Substitutions in a minibinder against a bacterial transcriptional repressor

The target is a bacterial transcriptional repressor, or possibly one domain of it: MERAIRYSKKREAILAAIRGTKCHPSAEWVYQTLKPEHPDLSLGTVYRNLVFFQETGAIQSIGVVKGQERFDGDTTPHSHFICSGCGAVLDLDQLTLNKQLDERISDQYGIAVQRHELIFHGLCQTCMHHNEEEIKS

The starting design is a 68-residue minibinder: GEEDEEDEEDERAAILYEMHRTALNMKERIKEFMYENGRRLSRRAKRILYRIIDILQEIIRMLRRMMQ

Co-folded model of the target and the binder:
Amino acid sequence: MERAIRYSKKREAILAAIRGTKCHPSAEWVYQTLKPEHPDLSLGTVYRNLVFFQETGAIQSIGVVKGQERFDGDTTPHSHFICSGCGAVLDLDQLTLNKQLDERISDQYGIAVQRHELIFHGLCQTCMHHNEEEIKS
Amino acid sequence: GEEDEEDEEDERAAILYEMHRTALNMKERIKEFMYENGRRLSRRAKRILYRIIDILQEIIRMLRRMMQ
């Protein structure tokens, strides 16, 4: 019973950390953020719970950005932008996913598209300015 | 005991996660390569790369199952 209560506390803390930020955290970020309040937390425990949350749909993976897998606690349909310069991951809240694209592709290829995902890659505003300085010099 | 089992599970999970992250990165690198070079790739080359992606996806699924 005591172990089950401590396990539940760690699991809840991991999920809350992911849902409480917009930085689209990595497993390592979650570990470092929670370690002070959970000194017995291991990276293995974090990893197991991240897999569990992905499998149950509580979080989603955005993919690998600059060598680290990044996660989103907001699983509602939305789009992301990934900066190739600094690794920033931004929510594109004003972009609505277009179901008409799904219908067009379904008709064109004779398939039944059920959903699609959009991820854009490029340079954020900060990295655009840095890149412009390098070109001009 | 139970503590020893949890420590072994944590160590195993960390190793499996490192392998999982590597497989995800390889899959993403192949997708980026195909996006940048798709017009210059033969149909045979594309078929091979898609097969590699399928294998990586299966490896990723197996690793996730092993971590549970």
């Amino acid at each position: 019973m005591e172990r089950a209560i401590r396990y539940s506390k760690k699991r809840e803390a991991i999920l809350a950390a992911i849902r409480g930020t917009k930085c689209h955290p990595s497993a390592e970020w979650v570990y470092q953020t929670l370690k002070p309040e959970h000194p017995d937390l291991s990276l293995g425990t974090v990893y197991r719970n991240l897999v569990f949350f992905q499998e149950t749909g509580a979080i989603q993976s955005i993919g690998v950005v600059k060598g680290q897998e990044r996660f989103d606690g907001d699983t509602t349909p939305h789009s992301h932008f990934i900066c190739s310069g600094c690794g920033a991951v931004l929510d594109l809240d004003q972009l609505t996913l277009n179901k008409q694209l799904d219908e067009r592709i379904s008709d064109q290829y004779g398939i039944a598209v059920q959903r699609h995902e959009l991820i854009f890659h490029g340079l954020c505003q900060t990295c655009m300015h840095h890149n412009e300085e390098e070109i001009k010099s | 005991g139970e503590e020893d089992e949890e420590d072994e599970e944590d160590e195993r999970a960390a190793i499996l996660y490192e392998m999982h992250r590597t497989a995800l990165n390889m899959k993403e690198r192949i997708k980026e390569f195909m996006y940048e070079n798709g017009r210059r790739l033969s149909r045979r080359a594309k078929r091979i790369l898609y097969r590699i992606i399928d294998i990586l996806q299966e490896i990723i699924r197996m690793l996730r199952r092993m971590m549970q």

All structures and outcomes here come from computational predictions scored at the interface, not from measurements.

What does R21L do in the binder's first helix, where Arg21 hydrogen bonds to the backbone of target Gly67?

Result: The design is superior by the score and becomes the parent, the best design so far, on which further substitutions are made. Leu21 packs against target Gln68 and Glu69, while binder Asn25 leaves target Val64 and takes over the bond to Gly67. The gain probably comes from adding nonpolar packing while that backbone keeps a partner.

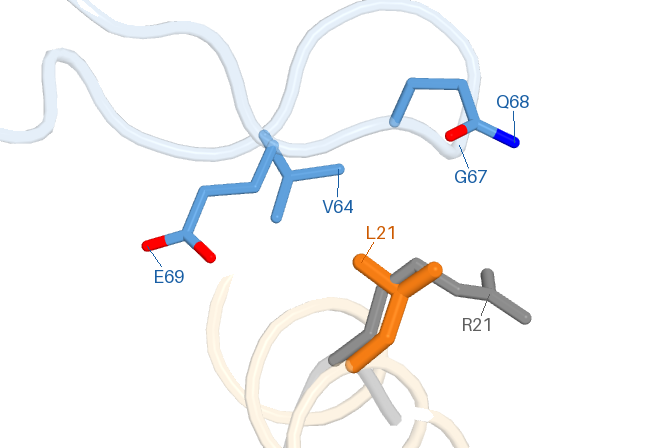
R21L, with the old side chain in gray, the new one in orange, and target Val64, Gly67, Gln68 and Glu69 in blue. Here and below, any dashes link polar atoms that lie close in one sampled model; the description keeps to bonds found in a majority of the models.

Binder Tyr17, in the same helix, lies against target Tyr47 and hydrogen bonds to target Glu69. What happens when Y17F removes its hydroxyl?

Result: By the score, this design is inferior to the parent. Phe17 still meets Tyr47 but cannot bond to Glu69, which suggests that a polar partner for that carboxylate is useful.

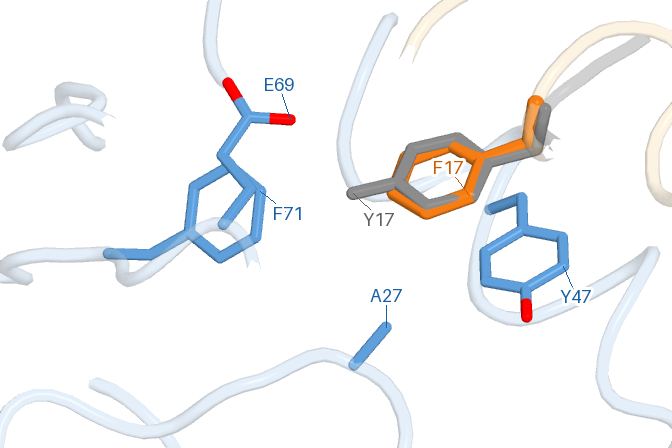
Y17F among target Ala27, Tyr47, Glu69 and Phe71.

What if Y17M replaces that same tyrosine with a flexible, nonpolar chain?

Result: The design is far inferior by the score, and Tyr17 stays. Met17 touches target Leu43 and Tyr47, but the Glu69 bond is gone and binder Ala14 loses contact with Tyr47. Since phenylalanine costs less, a broad aromatic ring seems to matter in its own right.

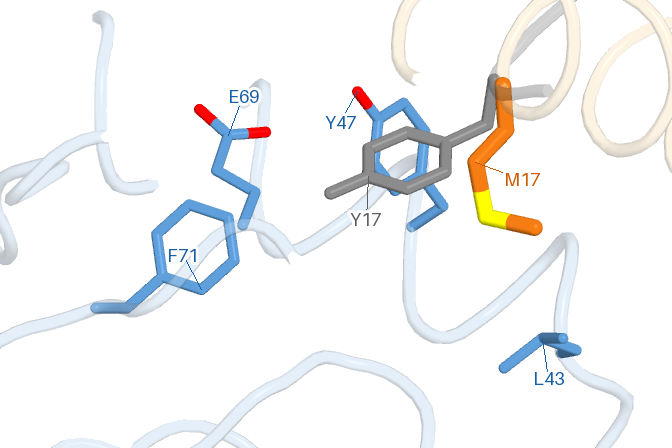
Y17M with target Leu43, Tyr47, Glu69 and Phe71.

In the first helix, binder Asp10 hydrogen bonds to target Ser42 and Thr45, rests on Gly44 and forms a salt bridge with Arg48. Further along, binder Leu24 packs against target Val64 and Glu69. How does D10L+L24F fare?

Result: It is far inferior by the score and is dropped. The prediction cannot place the binder reliably, so no new contacts can be described. Leucine cannot make aspartate's polar bonds, a plausible cause, but the bulkier Phe24 could also contribute.

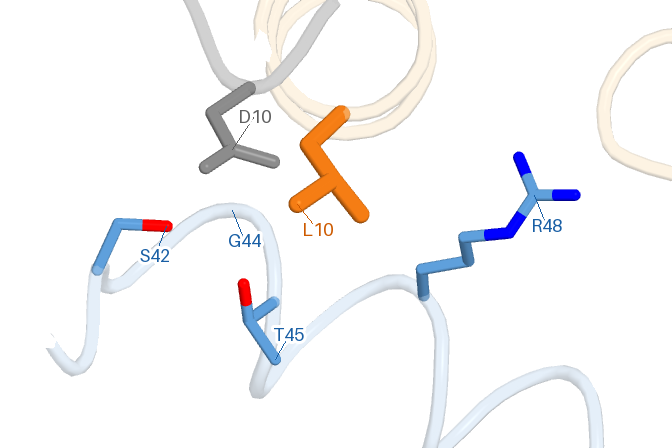
D10L beside target Ser42, Gly44, Thr45 and Arg48.

What about D10Y+R64M, which changes the same aspartate along with Arg64, a residue of the binder's second helix that only grazes target Val51, Gln54 and Glu55?

Result: The score rates this pair far inferior, and the parent stands. Tyr10 contacts target Leu43 in place of aspartate's polar network, Met64 packs against target Val51 and Gln54, and binder Glu9 picks up a salt bridge with target Arg48. Losing the network is the likelier cause, though neither substitution is isolated.

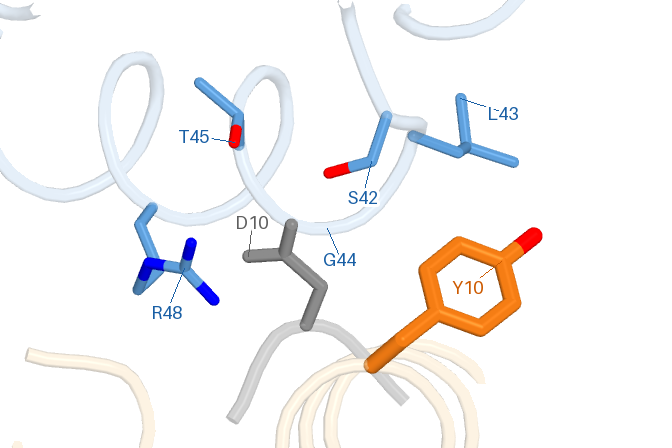
D10Y near target Ser42, Leu43, Gly44, Thr45 and Arg48.

Binder Leu24 sits on target Val64 and Glu69, and binder Glu28, one turn on, brushes target Val64 and His121. What follows from L24K+E28K?

Result: The design is far inferior by the score and is not kept. Both lysines touch Val64, and Lys24 adds a salt bridge to its packing against Glu69, but binder Asn25 gives up target Gly67 and returns to Val64. That lost backbone bond, or the cost of placing charges beside a nonpolar valine, may outweigh the new ion pair.

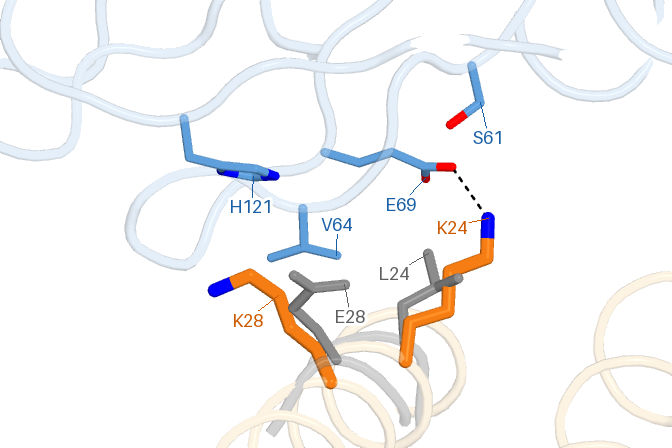
L24K+E28K with target Ser61, Val64, Glu69 and His121.

How does R64K fare, keeping the positive charge where binder Arg64 skims target Val51, Gln54 and Glu55?

Result: It is about level with the parent by the score, so Arg64 stays. Lys64 packs against Val51 and hydrogen bonds to Gln54, contacts that appear to add little.

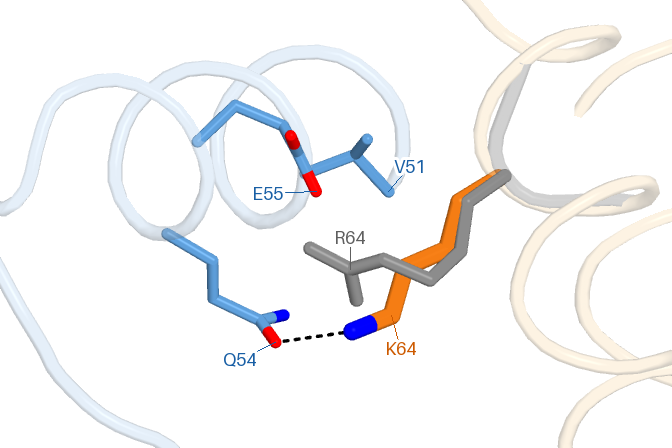
R64K facing target Val51, Gln54 and Glu55.

Binder Leu21 rests against target Gln68 and Glu69. What does the small, polar side chain of L21S do there?

Result: By the score it is far inferior, and the parent keeps Leu21. Ser21 makes no lasting contact with the target, supporting the idea that this position needs enough reach and nonpolar surface to pack.

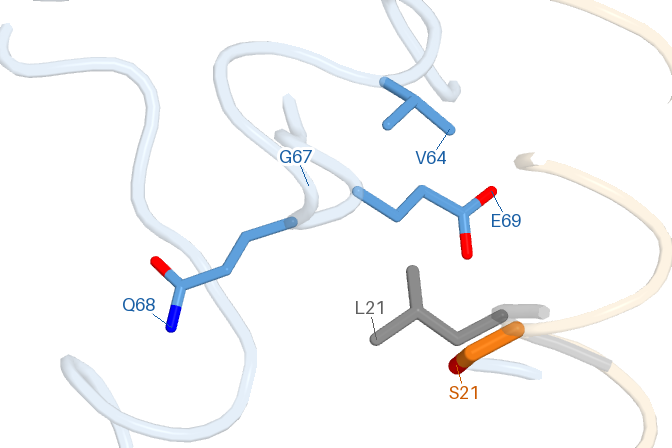
L21S opposite target Val64, Gly67, Gln68 and Glu69.

Binder Ala14, in the first helix, touches target Tyr47. What happens when A14V enlarges it?

Result: The design is superior by the score and becomes the parent, now carrying A14V+R21L. Val14 keeps the Tyr47 contact and also reaches target Leu43. Its branched side chain probably fills nonpolar space that alanine leaves open.

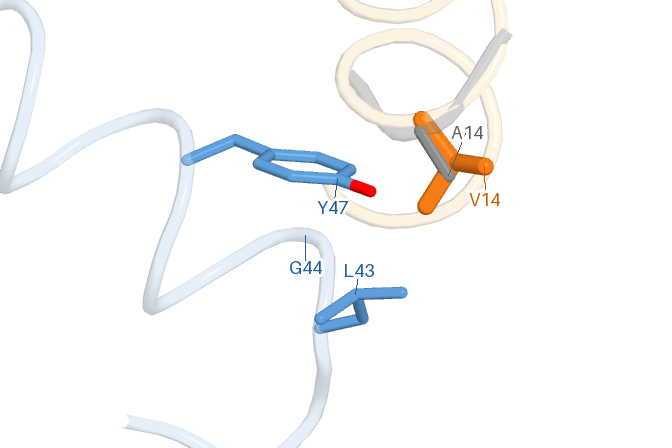
A14V next to target Leu43, Gly44 and Tyr47.

What if L21K puts a positive charge where binder Leu21 meets target Gln68 and Glu69?

Result: This design is inferior by the score and is set aside. Lys21 forms a salt bridge with the target's Glu28 and a hydrogen bond to Gln68, in place of leucine's packing. With arginine, serine and lysine all behind leucine, nonpolar packing seems worth more here than polar bonds.

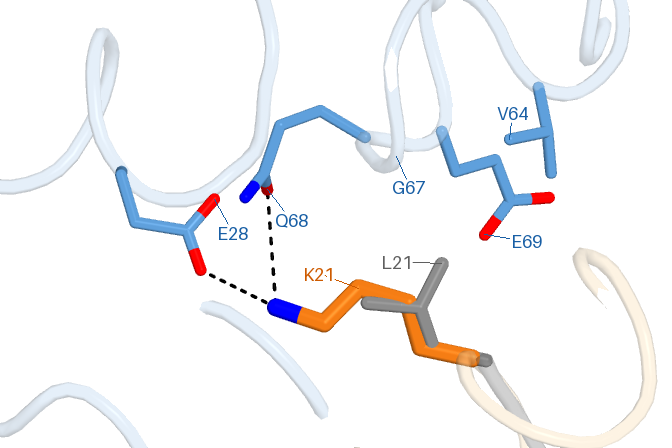
L21K with target Glu28, Val64, Gly67, Gln68 and Glu69.

Binder Arg44, in the second helix, has no consistent contact with the target. What does R44K do?

Result: The score is essentially unchanged, as is the parent. Lys44 does not engage the target either, which likely explains the indifference.

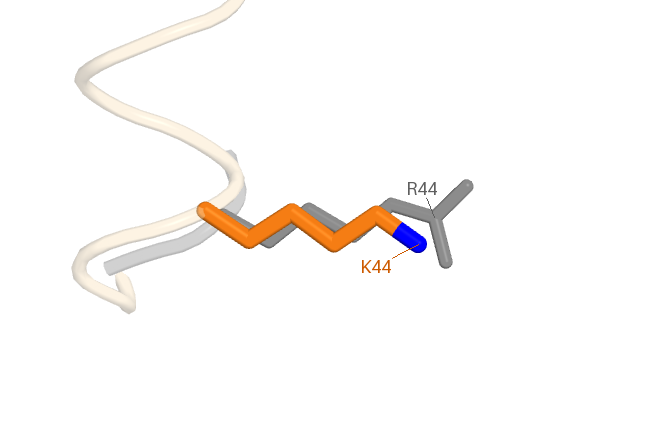
R44K, with no target residue close enough to draw.

In the first helix, binder Glu9 now forms a salt bridge with target Arg48, while binder Tyr17 meets target Tyr47 and bonds to Glu69. How does E9K+Y17W compare?

Result: The design is superior by the score, and both substitutions join the parent. Trp17 packs against target Ala27, Tyr47, Leu50 and Phe71, and binder His20 now supplies a hydrogen bond to Glu69, although binder Leu21 loses touch with that residue. Lys9 lies against Arg48, which gains a salt bridge from binder Glu6.

A larger ring filling a hydrophobic pocket, with Glu69 still partnered, would fit the phenylalanine and methionine results. Neither substitution is tested alone, however, so the credit belongs to the pair.

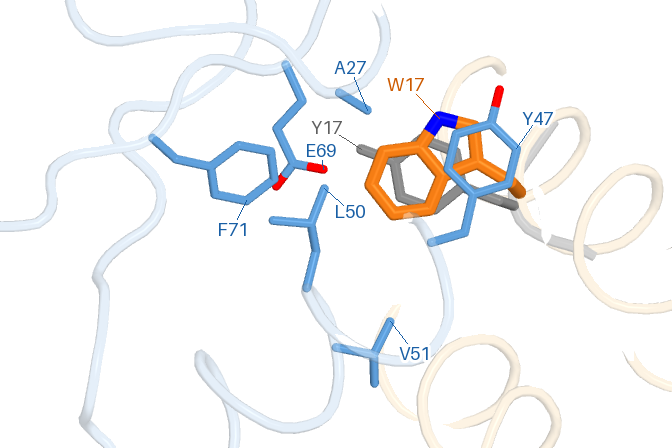
Y17W among target Ala27, Tyr47, Leu50, Val51, Glu69 and Phe71.

Binder Asp4 and Arg29 lie toward opposite ends of the first helix, neither in stable contact with the target. What comes of D4T+R29A?

Result: The design is comparable to the parent by the score and is not adopted. Thr4 and Ala29 also stay clear of the target, so the two charges seem dispensable for the modelled interface.

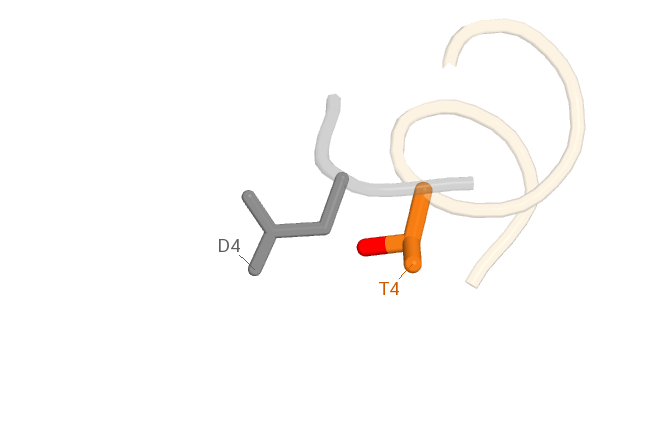
D4T, with no target residue near enough to show.

In the current parent, binder Arg64 packs against target Val51 and forms a salt bridge with target Glu69. What does R64I change?

Result: By the score, very little, and Arg64 remains. Ile64 touches target Glu55 instead, and binder Leu21 regains its contact with Glu69. The salt bridge may be worth little, or the new packing may offset its loss.

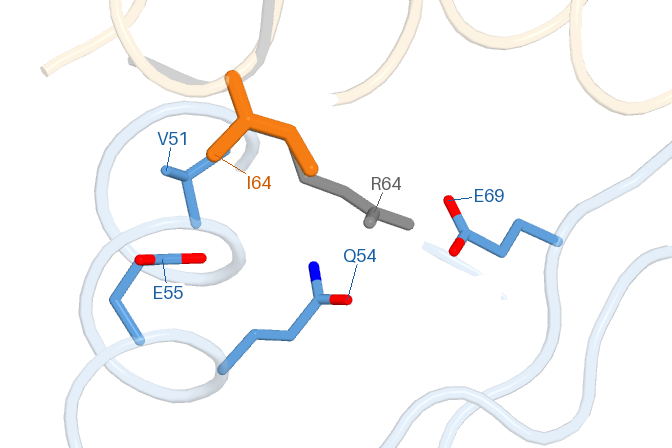
R64I with target Val51, Gln54, Glu55 and Glu69.

Binder Ile15 sits within the first helix and makes no regular contact with the target. How does I15P fare?

Result: It roughly ties with the parent by the score and is not carried forward. Pro15 stays off the target too. Binder Asp10 loses its bond to target Ser42, binder Ala13 its contact with target Gly44, and binder His20 its bond to target Glu69, while the backbone of binder Met67 gains a bond to target Arg48. The contacts do not explain the tie, and since proline usually disrupts helices, it deserves caution.

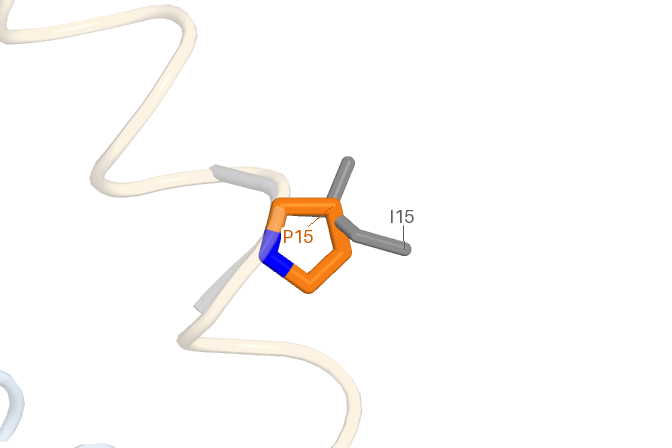
I15P, with no target residue within drawing range.

What happens when I60A trims binder Ile60, a second-helix residue with no persistent target contact?

Result: The design is on a par with the parent by the score, and Ile60 stays. Ala60 also misses the target, and binder Arg64 loses its salt bridge with target Glu69, again suggesting that this bridge contributes little.

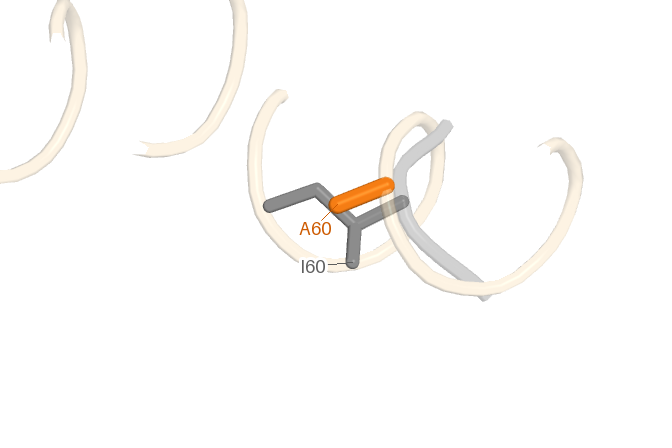
I60A, with no target residue close enough to appear.

Binder Asp10 still engages target Ser42, Gly44, Thr45 and Arg48, and binder Arg64 meets target Val51 and Glu69. What does D10R+R64Y do?

Result: The design is far inferior by the score, and the parent stands. Arg10 only brushes Ser42, Gly44 and Thr45, while Tyr64 packs against target Val51 and Gln54 and hydrogen bonds to the latter. Position 64 tolerates lysine and isoleucine, so the likelier cause is losing aspartate's bonds and putting a positive charge near Arg48, though Tyr64 cannot be ruled out.

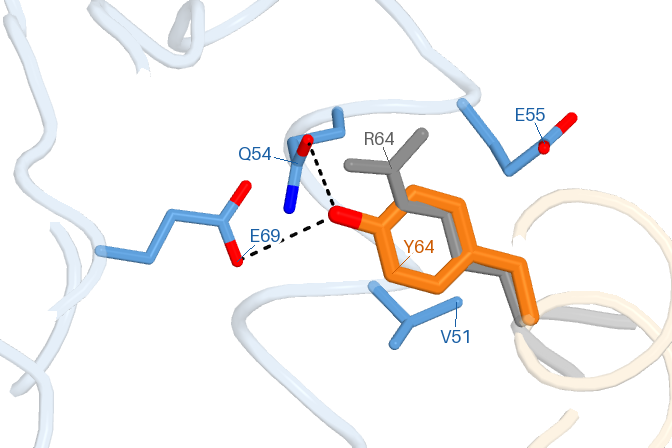
R64Y beside target Val51, Gln54, Glu55 and Glu69.

The best design overall carries E9K+A14V+Y17W+R21L, is far superior to the start by the score, and has a confidently predicted interface: GEEDEEDEKDERAVILWEMHLTALNMKERIKEFMYENGRRLSRRAKRILYRIIDILQEIIRMLRRMMQ

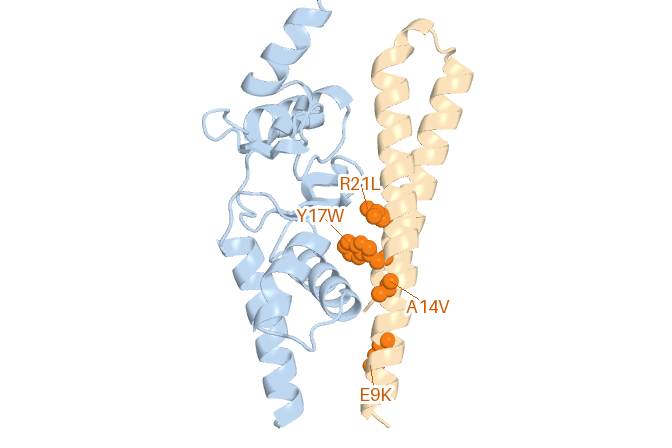
The whole final complex, with the target in pale blue, the binder in pale orange and the side chains that differ from the start as orange spheres.

The predictions favor a binder whose first helix carries most of the interface. At its center they favor a small, branched nonpolar residue at position 14 against target Tyr47, and a large aromatic at 17. Tryptophan, tested only together with Lys9, spans target Ala27, Tyr47, Leu50 and Phe71. Leucine is the best residue tried at 21, beside target Gln68.

Around this core, the favored designs keep binder Asp10 for target Ser42, Thr45 and Arg48, and binder Leu24 for target Val64, although the evidence for both comes from paired substitutions. They also offer hydrogen bonds to target Glu69 and to the Gly67 backbone, supplied in the best design by binder His20 and Asn25.

The predictions disfavor losing the ring at binder position 17, small polar or positively charged residues at 21, lysines at 24 and 28 together, and every design that replaces Asp10. The substitutions tried at 4, 15, 29, 44 and 60, and those made alone at 64, make little difference. An added salt bridge is no guarantee of stronger predicted binding, especially when packing or a backbone hydrogen bond is lost along the way.